The target is the ribosomal silencing factor RsfS from Dictyoglomus.

Target sequence: MNFLESKEKALRIARIVLEKKAENVIIIDVSQIPGLTDYLVICTGLTNTQRKAIQRSVEEEMEKLGFTPRGIEGREGTGWTLLDYYDLIVHIFSPRAREFYDLESLYENVPKITEF

Starting antibody Fv (heavy chain HC and light chain LC, each numbered sequentially): VH: EVQLVESGGGLVQPGGSLRLSCAASGFIFSFFGMNWVRQAPGKGLEWVGEIRSKSKKYTTHYAESVKGRFTISRDDSKNSLYLQMNSLKTEDTAVYYCARIVVFVPLALVLGVNDDPWGQGTTVTVSS VL: DIVMTQTPLSLSVTPGQPASISCKSSQSLLNEFGINYLNWVLQKPGQSPQRLIYEASYRLSGVPDRFSGSGSGTDFTLKISRVEAEDVGVYYCMQSFSPSTFGQGTKLEIK

This is the structural model for those sequences.
């Protein structure tokens, strides 16, 4: 039985991406905002190779925990990969894509977790 | 239960002014850019303009046909979008729709939106 | 402004047969991240418009999989693999840079 609270899944995934040397890793708690999910994990990978390694590591960890994604979005060369795990969404950005899409400014007044 | 409801349409003379409103419900209005689109009788759709979200500093953009005459504004505390139309011309006669058109849909996935709401429209008639 | 040109402007299709609509833009709609700012919008008789396709090829939720979009840059296509009676209406391509622009529309009718 693979039960984990959404916050604990987010913390686990944040540590995984950090071990893959992702930069500027944050968790945004959106559980009090009407929407599709409860937590966002946002990180930056500097190269396409690193971003693919981060994605693979997240997918492997979630599979070991028994979680299947609802969807994976990401087009080669766009610099933005999204892994949707229902109560948790993981965003893997290039530096330019992160600045351009500026997802974080939507949530400037929402609780964030930066230590894990 | 996302809804957009336009109001304020009516008959006005050329050179006159009219203010349209759009009331939004069922979503966090301040997160989204909003659009005005119009449709003249028997014609196709024409984008009128947009106002971006708070996070994008409420910047506005207009179709060339209305620039300088129309002003888009919003009040996030009232979940309301506005179109101020001045110096109206007969060619401005149309049904006016407000719409939430999310340009980049992965943002829509994060926010749990799965459609583009459009209002049912309000009719503006400009004639003598 | 970016000019959007649709062909054909009218289609009459036997139910169950495919339909194809072309849209050509006067400028590339592809950004530096490989995203095409091209949408397909349907207006059914007596109804408000609804978007079917975003980013040239991705369906919005609830849009049947018989609708597919393709193309990149300046040339785009909407295909309906098997037209049904509920598919009648006017189809518009729309580019979503600012200022946005629509094509002229393609009226789809059942033969």
């Amino acid at each position: 039985m693979n039960f984990l609270e959404s916050k604990e899944k987010a913390l686990r995934i944040a540590r995984i991406v950090l071990e893959k040397k992702a930069e500027n890793v944050i968790i945004i708690d959106v559980s009090q905002i009407p929407g599709l999910t409860d937590y966002l994990v946002i990180c930056t990978g500097l190269t396409n190779t690193q971003r693919k390694a981060i994605q693979r590591s997240v997918e492997e960890e979630m599979e070991k925990l028994g979680f299947t994604p609802r969807g994976i979005e990401g087009r080669e060369g766009t610099g933005w990969t999204l892994l949707d795990y229902y109560d948790l969404i993981v965003h893997i950005f290039s530096p330019r894509a992160r600045e351009f899409y500026d997802l974080e400014s939507l949530y400037e007044n929402v609780p964030k977790i930066t230590e894990f | 239960e996302v809804q957009l409801v336009e109001s304020g349409g009516g008959l006005v003379q050329p050179g006159g002014s009219l203010r349209l409103s759009c009331a939004a419900s069922g979503f966090i209005f301040s997160f989204f850019g909003m659009n005005w689109v119009r449709q003249a009788p028997g014609k196709g759709l024409e984008w009128v303009g947009e106002i971006r979200s708070k996070s994008k500093k409420y910047t506005t953009h207009y179709a060339e046909s209305v620039k300088g005459r129309f002003t888009i504004s919003r009040d996030d505390s009232k979940n309301s979008l506005y179109l101020q139309m001045n110096s109206l011309k007969t060619e401005d006669t149309a049904v006016y729709y407000c719409a939430r058109i999310v340009v980049f849909v992965p943002l829509a996935l994060v926010l749990g939106v799965n459609d583009d709401p459009w209002g049912q429209g309000t009719t503006v008639t400009v004639s003598s | 402004d970016i000019v959007m040109t649709q062909t054909p402007l009218s289609l009459s299709v036997t139910p169950g047969q495919p339909a194809s609509i072309s849209c050509k833009s006067s400028q590339s709609l592809l950004n530096e991240f490989g995203i095409n700012y091209l949408n397909w919008v349907l207006q059914k008789p007596g109804q408000s418009p609804q978007r079917l396709i975003y980013e040239a090829s991705y369906r919005l939720s609830g849009v049947p999989d018989r609708f597919s979009g393709s193309g990149s840059g300046t040339d785009f296509t909407l295909k309906i693999s098997r037209v049904e009676a509920e598919d009648v209406g006017v189809y518009y391509c729309m580019q979503s840079f600012s200022p946005s622009t629509f094509g002229q529309g393609t009226k789809l009718e059942i033969k």

All structures and binding effects described here are computed predictions, not experimental measurements.

## Trial 1: HC 110 and LC 34

HC V110 rests against target L40 and Y107, while LC G34 has no steady partner. What follows from V to T at HC position 110 together with G to E at LC position 34?

Predicted affinity increases greatly over the start, and this variant becomes the template, the design that further mutations build on. HC T110 keeps target L40 and hydrogen bonds to H91, while LC E34 forms a salt bridge with target R75 and touches T78. HC V105, P106 and L109 also gain contacts. Both new polar pairings may contribute, but their effects cannot be separated.

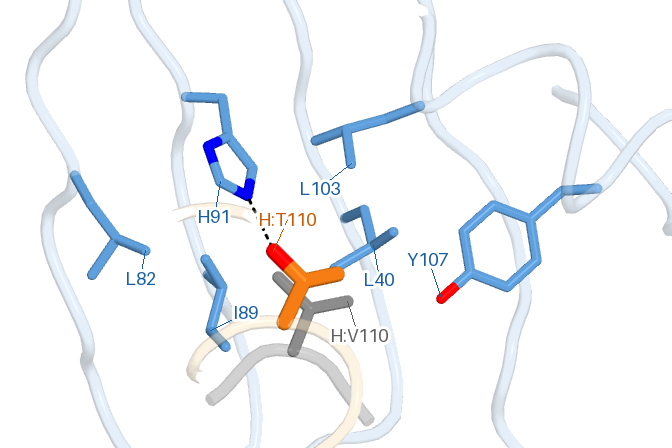
V to T at HC position 110, with the old side chain gray, the new one orange, and target residues including L40, H91 and Y107 blue. These views use one predicted model apiece and draw its polar contacts as dashes; the description keeps to bonds found in a majority of the models.

## Trial 2: HC 104

In the template, HC F104 lies against target F100 and Y101. How does F to P at position 104 fare?

It comes out ahead in the prediction and is carried forward. Proline touches only target Y101, so the gain may come from its ring restraining the backbone of CDR-H3, the third HC binding loop.

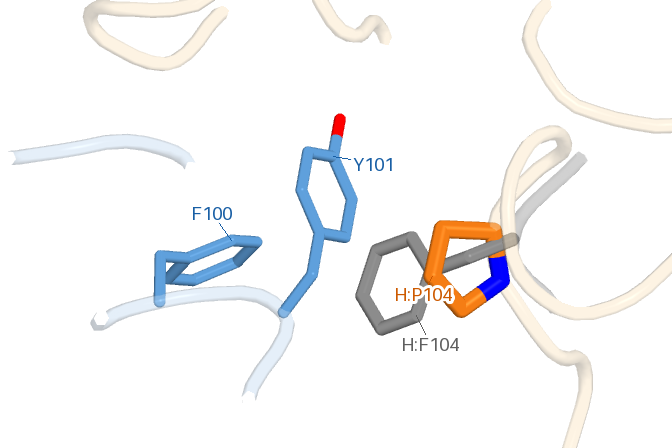
F to P at HC position 104, beside target F100 and Y101.

## Trial 3: HC 110 and LC 34

HC T110 contacts target L40, L103 and H91, and LC E34 pairs with target R75. What happens with T to V at HC position 110 and E to G at LC position 34?

This reversal is inferior by the score, and the template stays. Valine meets target L40 and Y107 but cannot hydrogen bond to H91, and glycine holds target R75 only through its backbone. The polar pair again appears preferable.

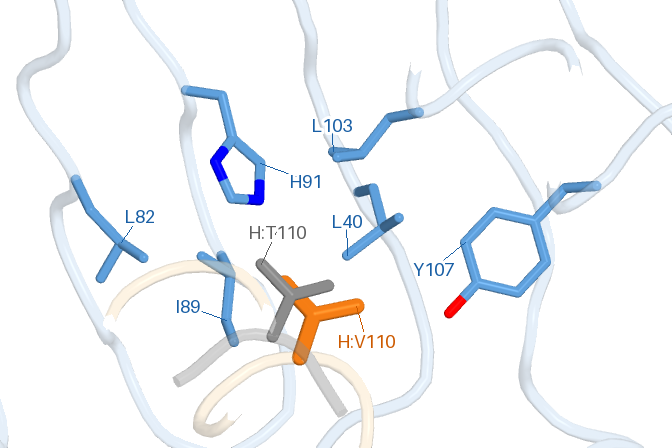
T to V at HC position 110, near target L40, H91 and Y107.

## Trial 4: LC 33 and 37

LC F33 sits against target R96, A97 and F100, and LC Y37 grazes that same F100. What comes of F to Y at position 33 with Y to T at position 37?

The pair is expected to hurt and is dropped. LC Y33 loses target A97, and LC T37 has no lasting contact. Target R96 switches its salt bridge from LC E32 to LC E34. The added hydroxyl may disturb this patch despite new contacts elsewhere, though either mutation could be responsible.

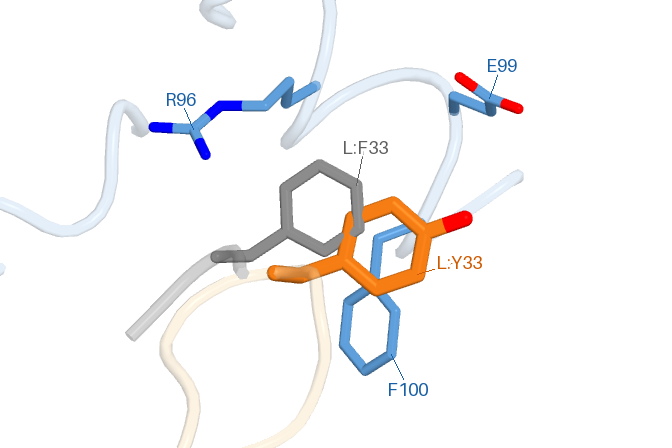
F to Y at LC position 33, near target R96, E99 and F100, with the old binder overlaid on the new pose.

## Trial 5: HC 107

HC L107 nestles against target Y101 and L103. What does L to P at position 107 do?

Predicted affinity decreases sharply, so leucine stays. Proline touches the same two residues, so the contacts do not explain the drop. It may impose an unsuitable backbone shape here.

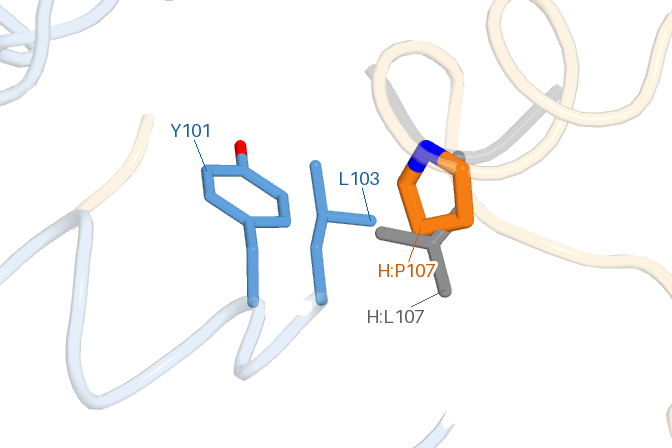
L to P at HC position 107, beside target Y101 and L103.

## Trial 6: HC 106

HC P106 leans on target W80 and Y101. Does P to S at position 106 matter?

The prediction is essentially unchanged, and the template keeps proline. Serine retains target W80 and trades Y101 for L82, while HC K56 gains a hydrogen bond to the backbone of target F100. Another small residue seems tolerable here.

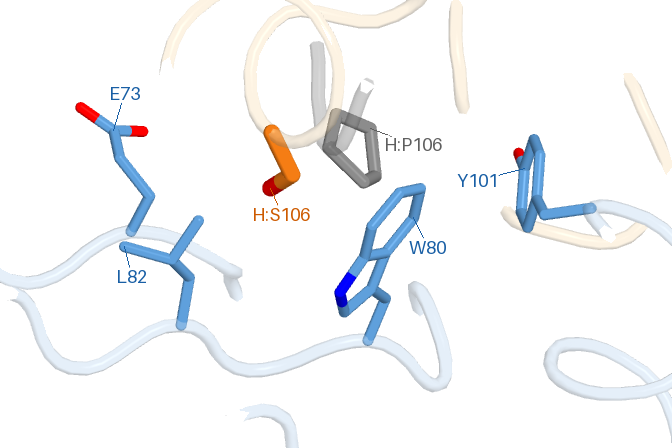
P to S at HC position 106, near target W80, L82 and Y101.

## Trial 7: HC 104

HC P104 touches target Y101. How does P to I at position 104 compare?

It comes out behind in the prediction and is set aside. Isoleucine still reaches target Y101, which supports the idea that proline contributes through loop shape.

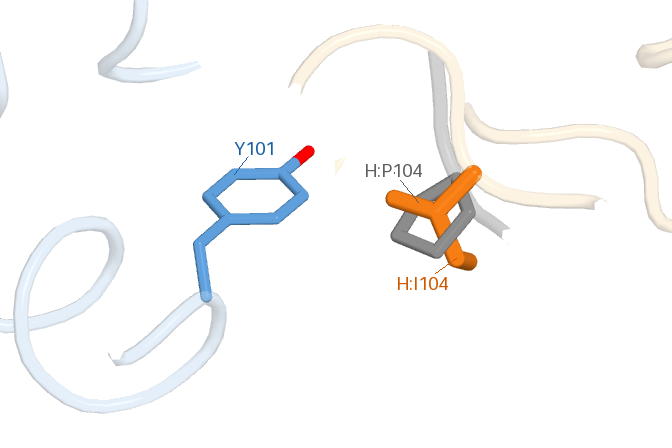
P to I at HC position 104, beside target Y101.

## Trial 8: HC 109

HC L109 lies against target E73 and L82. What is the effect of L to R at position 109?

Arginine is superior by the score and joins the template. It keeps both contacts and adds a salt bridge to target E73. Its long hydrocarbon stem probably stands in for leucine while its positive tip complements the acid.

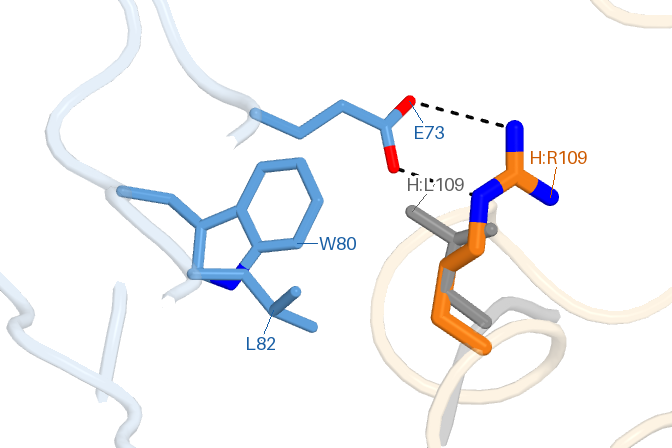
L to R at HC position 109, near target E73, W80 and L82.

## Trial 9: LC 32

LC E32 makes a salt bridge with target R96. What follows from E to N at position 32?

Predicted affinity decreases, and glutamate is retained. The shorter, neutral asparagine only brushes target R96, so the lost charge pair is the likely cause.

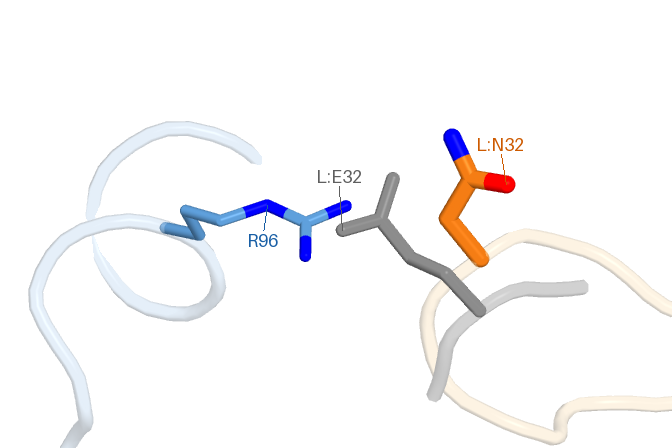
E to N at LC position 32, beside target R96.

## Trial 10: HC 106

HC P106 meets the rings of target W80 and Y101. How does P to L at position 106 turn out?

The variant is inferior by the score and is not kept. Leucine contacts target E73, W80 and L82, but HC V105 loses target W80 and HC L107 loses target Y101. Since serine is tolerated, the extra bulk may be displacing these neighbours.

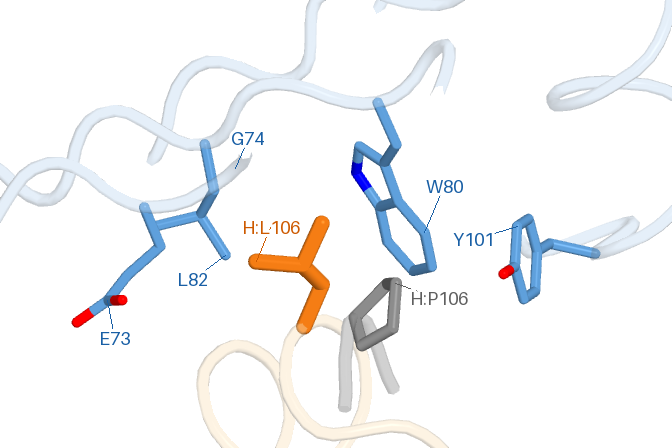
P to L at HC position 106, near target E73, W80, L82 and Y101.

## Trial 11: HC 104 and LC 35

HC P104 and LC I35 both touch target Y101. What about P to A at HC position 104 with I to Y at LC position 35?

Together they are expected to hurt, and neither is adopted. Alanine keeps target Y101, while tyrosine lies against target T78 and W80 instead. HC L107 loses target Y101, and HC R109 loses target L82. A looser loop, the larger ring or both could be responsible.

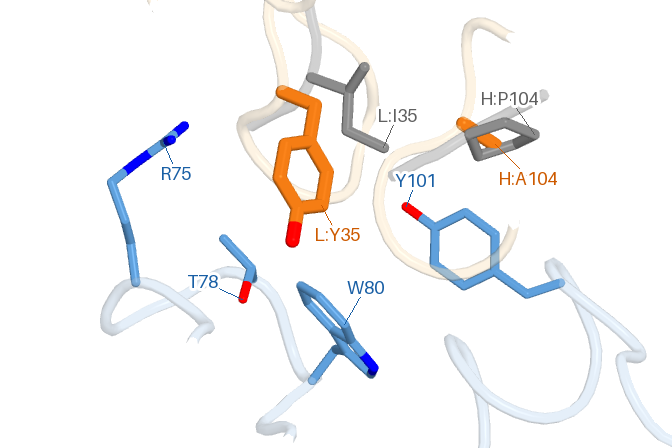
I to Y at LC position 35 and P to A at HC position 104, with target T78, W80 and Y101.

## Trial 12: HC 109 and LC 58

HC R109 touches target L82 and pairs with target E73, which LC Y58 only skims. What results from R to T at HC position 109 and Y to D at LC position 58?

The prediction puts this variant behind the template, which stands. Threonine keeps both partners but offers target E73 a hydrogen bond in place of the salt bridge, and aspartate scarcely reaches target R75. Losing the charge pair plausibly matters, though neither mutation is tested alone.

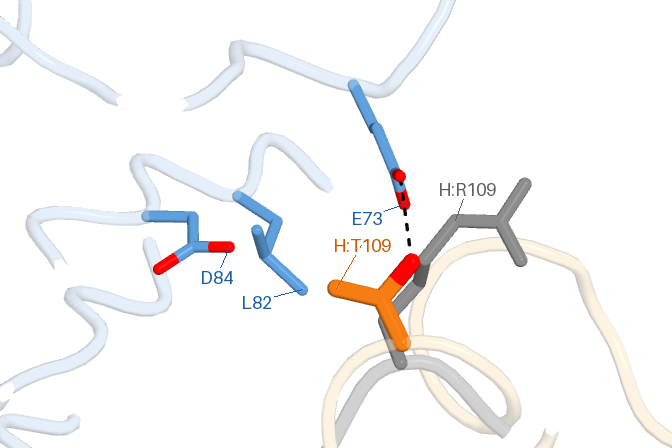
R to T at HC position 109, near target E73, L82 and D84.

## Trial 13: HC 110

HC T110 sits among target L40, L103 and Y107 and hydrogen bonds to H91. What does T to M at position 110 bring?

It brings a large decrease in predicted affinity, so threonine remains. Methionine keeps the three nonpolar contacts but loses the hydrogen bond, and HC V105 parts from target W80. The site seems to suit a compact side chain with a hydroxyl.

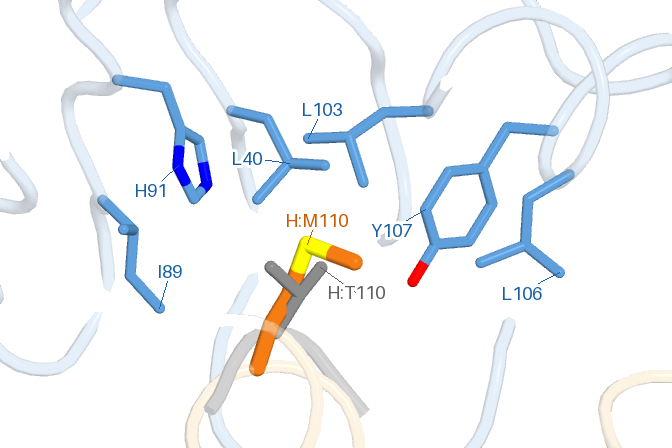
T to M at HC position 110, among target L40, H91, L103 and Y107.

## Trial 14: LC 37

LC Y37 makes only glancing contact with target F100. How does Y to E at position 37 fare?

The mutation is expected to help and enters the template. Glutamate has no steady target partner, so direct contact does not explain the gain. Elsewhere, target R75 gains a salt bridge with LC E55 and a contact with LC Y58, suggesting an indirect effect.

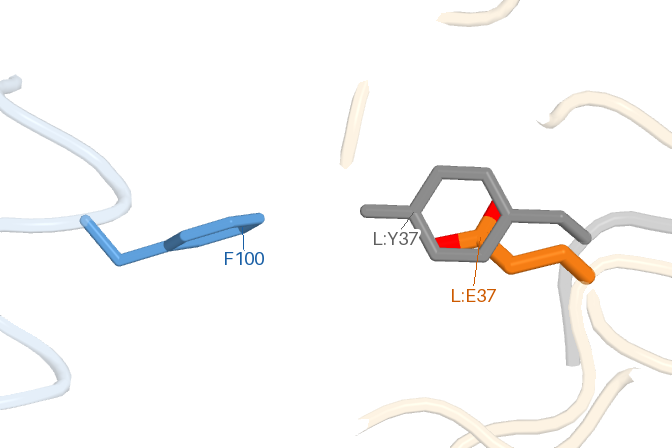
Y to E at LC position 37, near target F100.

## Trial 15: HC 31

HC F31 rests on target L106 and Y107. What happens with F to M at position 31?

Methionine comes out behind in the prediction, and phenylalanine stays. Only a faint contact with target L106 survives, so the broad ring probably covers this hydrophobic patch better than a flexible chain.

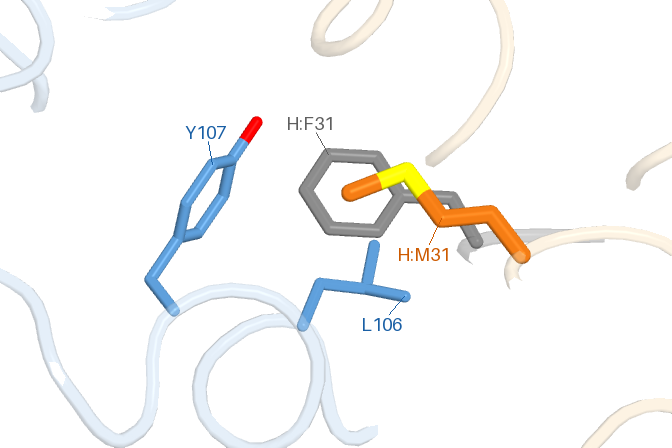
F to M at HC position 31, beside target L106 and Y107.

## The resulting design

The best design overall is the template from trial 14, far superior to the start by the score and with a confidently predicted interface. Its HC carries F to P at position 104, L to R at position 109 and V to T at position 110. Its LC carries G to E at position 34 and Y to E at position 37.

Final sequence: VH: EVQLVESGGGLVQPGGSLRLSCAASGFIFSFFGMNWVRQAPGKGLEWVGEIRSKSKKYTTHYAESVKGRFTISRDDSKNSLYLQMNSLKTEDTAVYYCARIVVPVPLARTLGVNDDPWGQGTTVTVSS VL: DIVMTQTPLSLSVTPGQPASISCKSSQSLLNEFEINELNWVLQKPGQSPQRLIYEASYRLSGVPDRFSGSGSGTDFTLKISRVEAEDVGVYYCMQSFSPSTFGQGTKLEIK

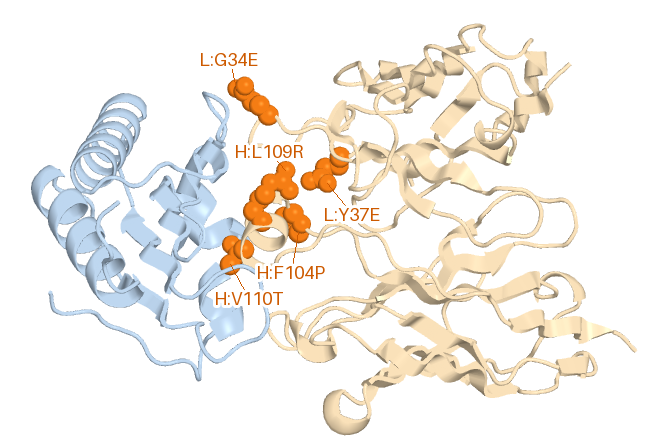
The final complex, with the target pale blue, the binder pale orange and side chains that differ from the start as orange spheres.

## What RsfS wants from a binder

The predictions favor nonpolar cover for the target's helical residues: HC F31 on target L106 and Y107, HC L107 on target Y101, L103 and L106, and LC F33 on target A97 and F100. Within CDR-H3, they also favor proline at position 104 and a small residue at 106, beside target W80.

The preferred polar pairings are HC T110 with target H91, HC R109 with target E73, and LC E32 with target R96. LC E55 and Y58 engage target R75 in the final model. Glutamate is favored at LC 37, apparently indirectly, while the case for LC E34 is less certain because it never changes alone.

The predictions argue most strongly against proline at HC 107 and methionine at HC 110. They also disfavor leucine at HC 106, methionine at HC 31, replacing HC P104, and giving up the salt bridges to target E73 or R96.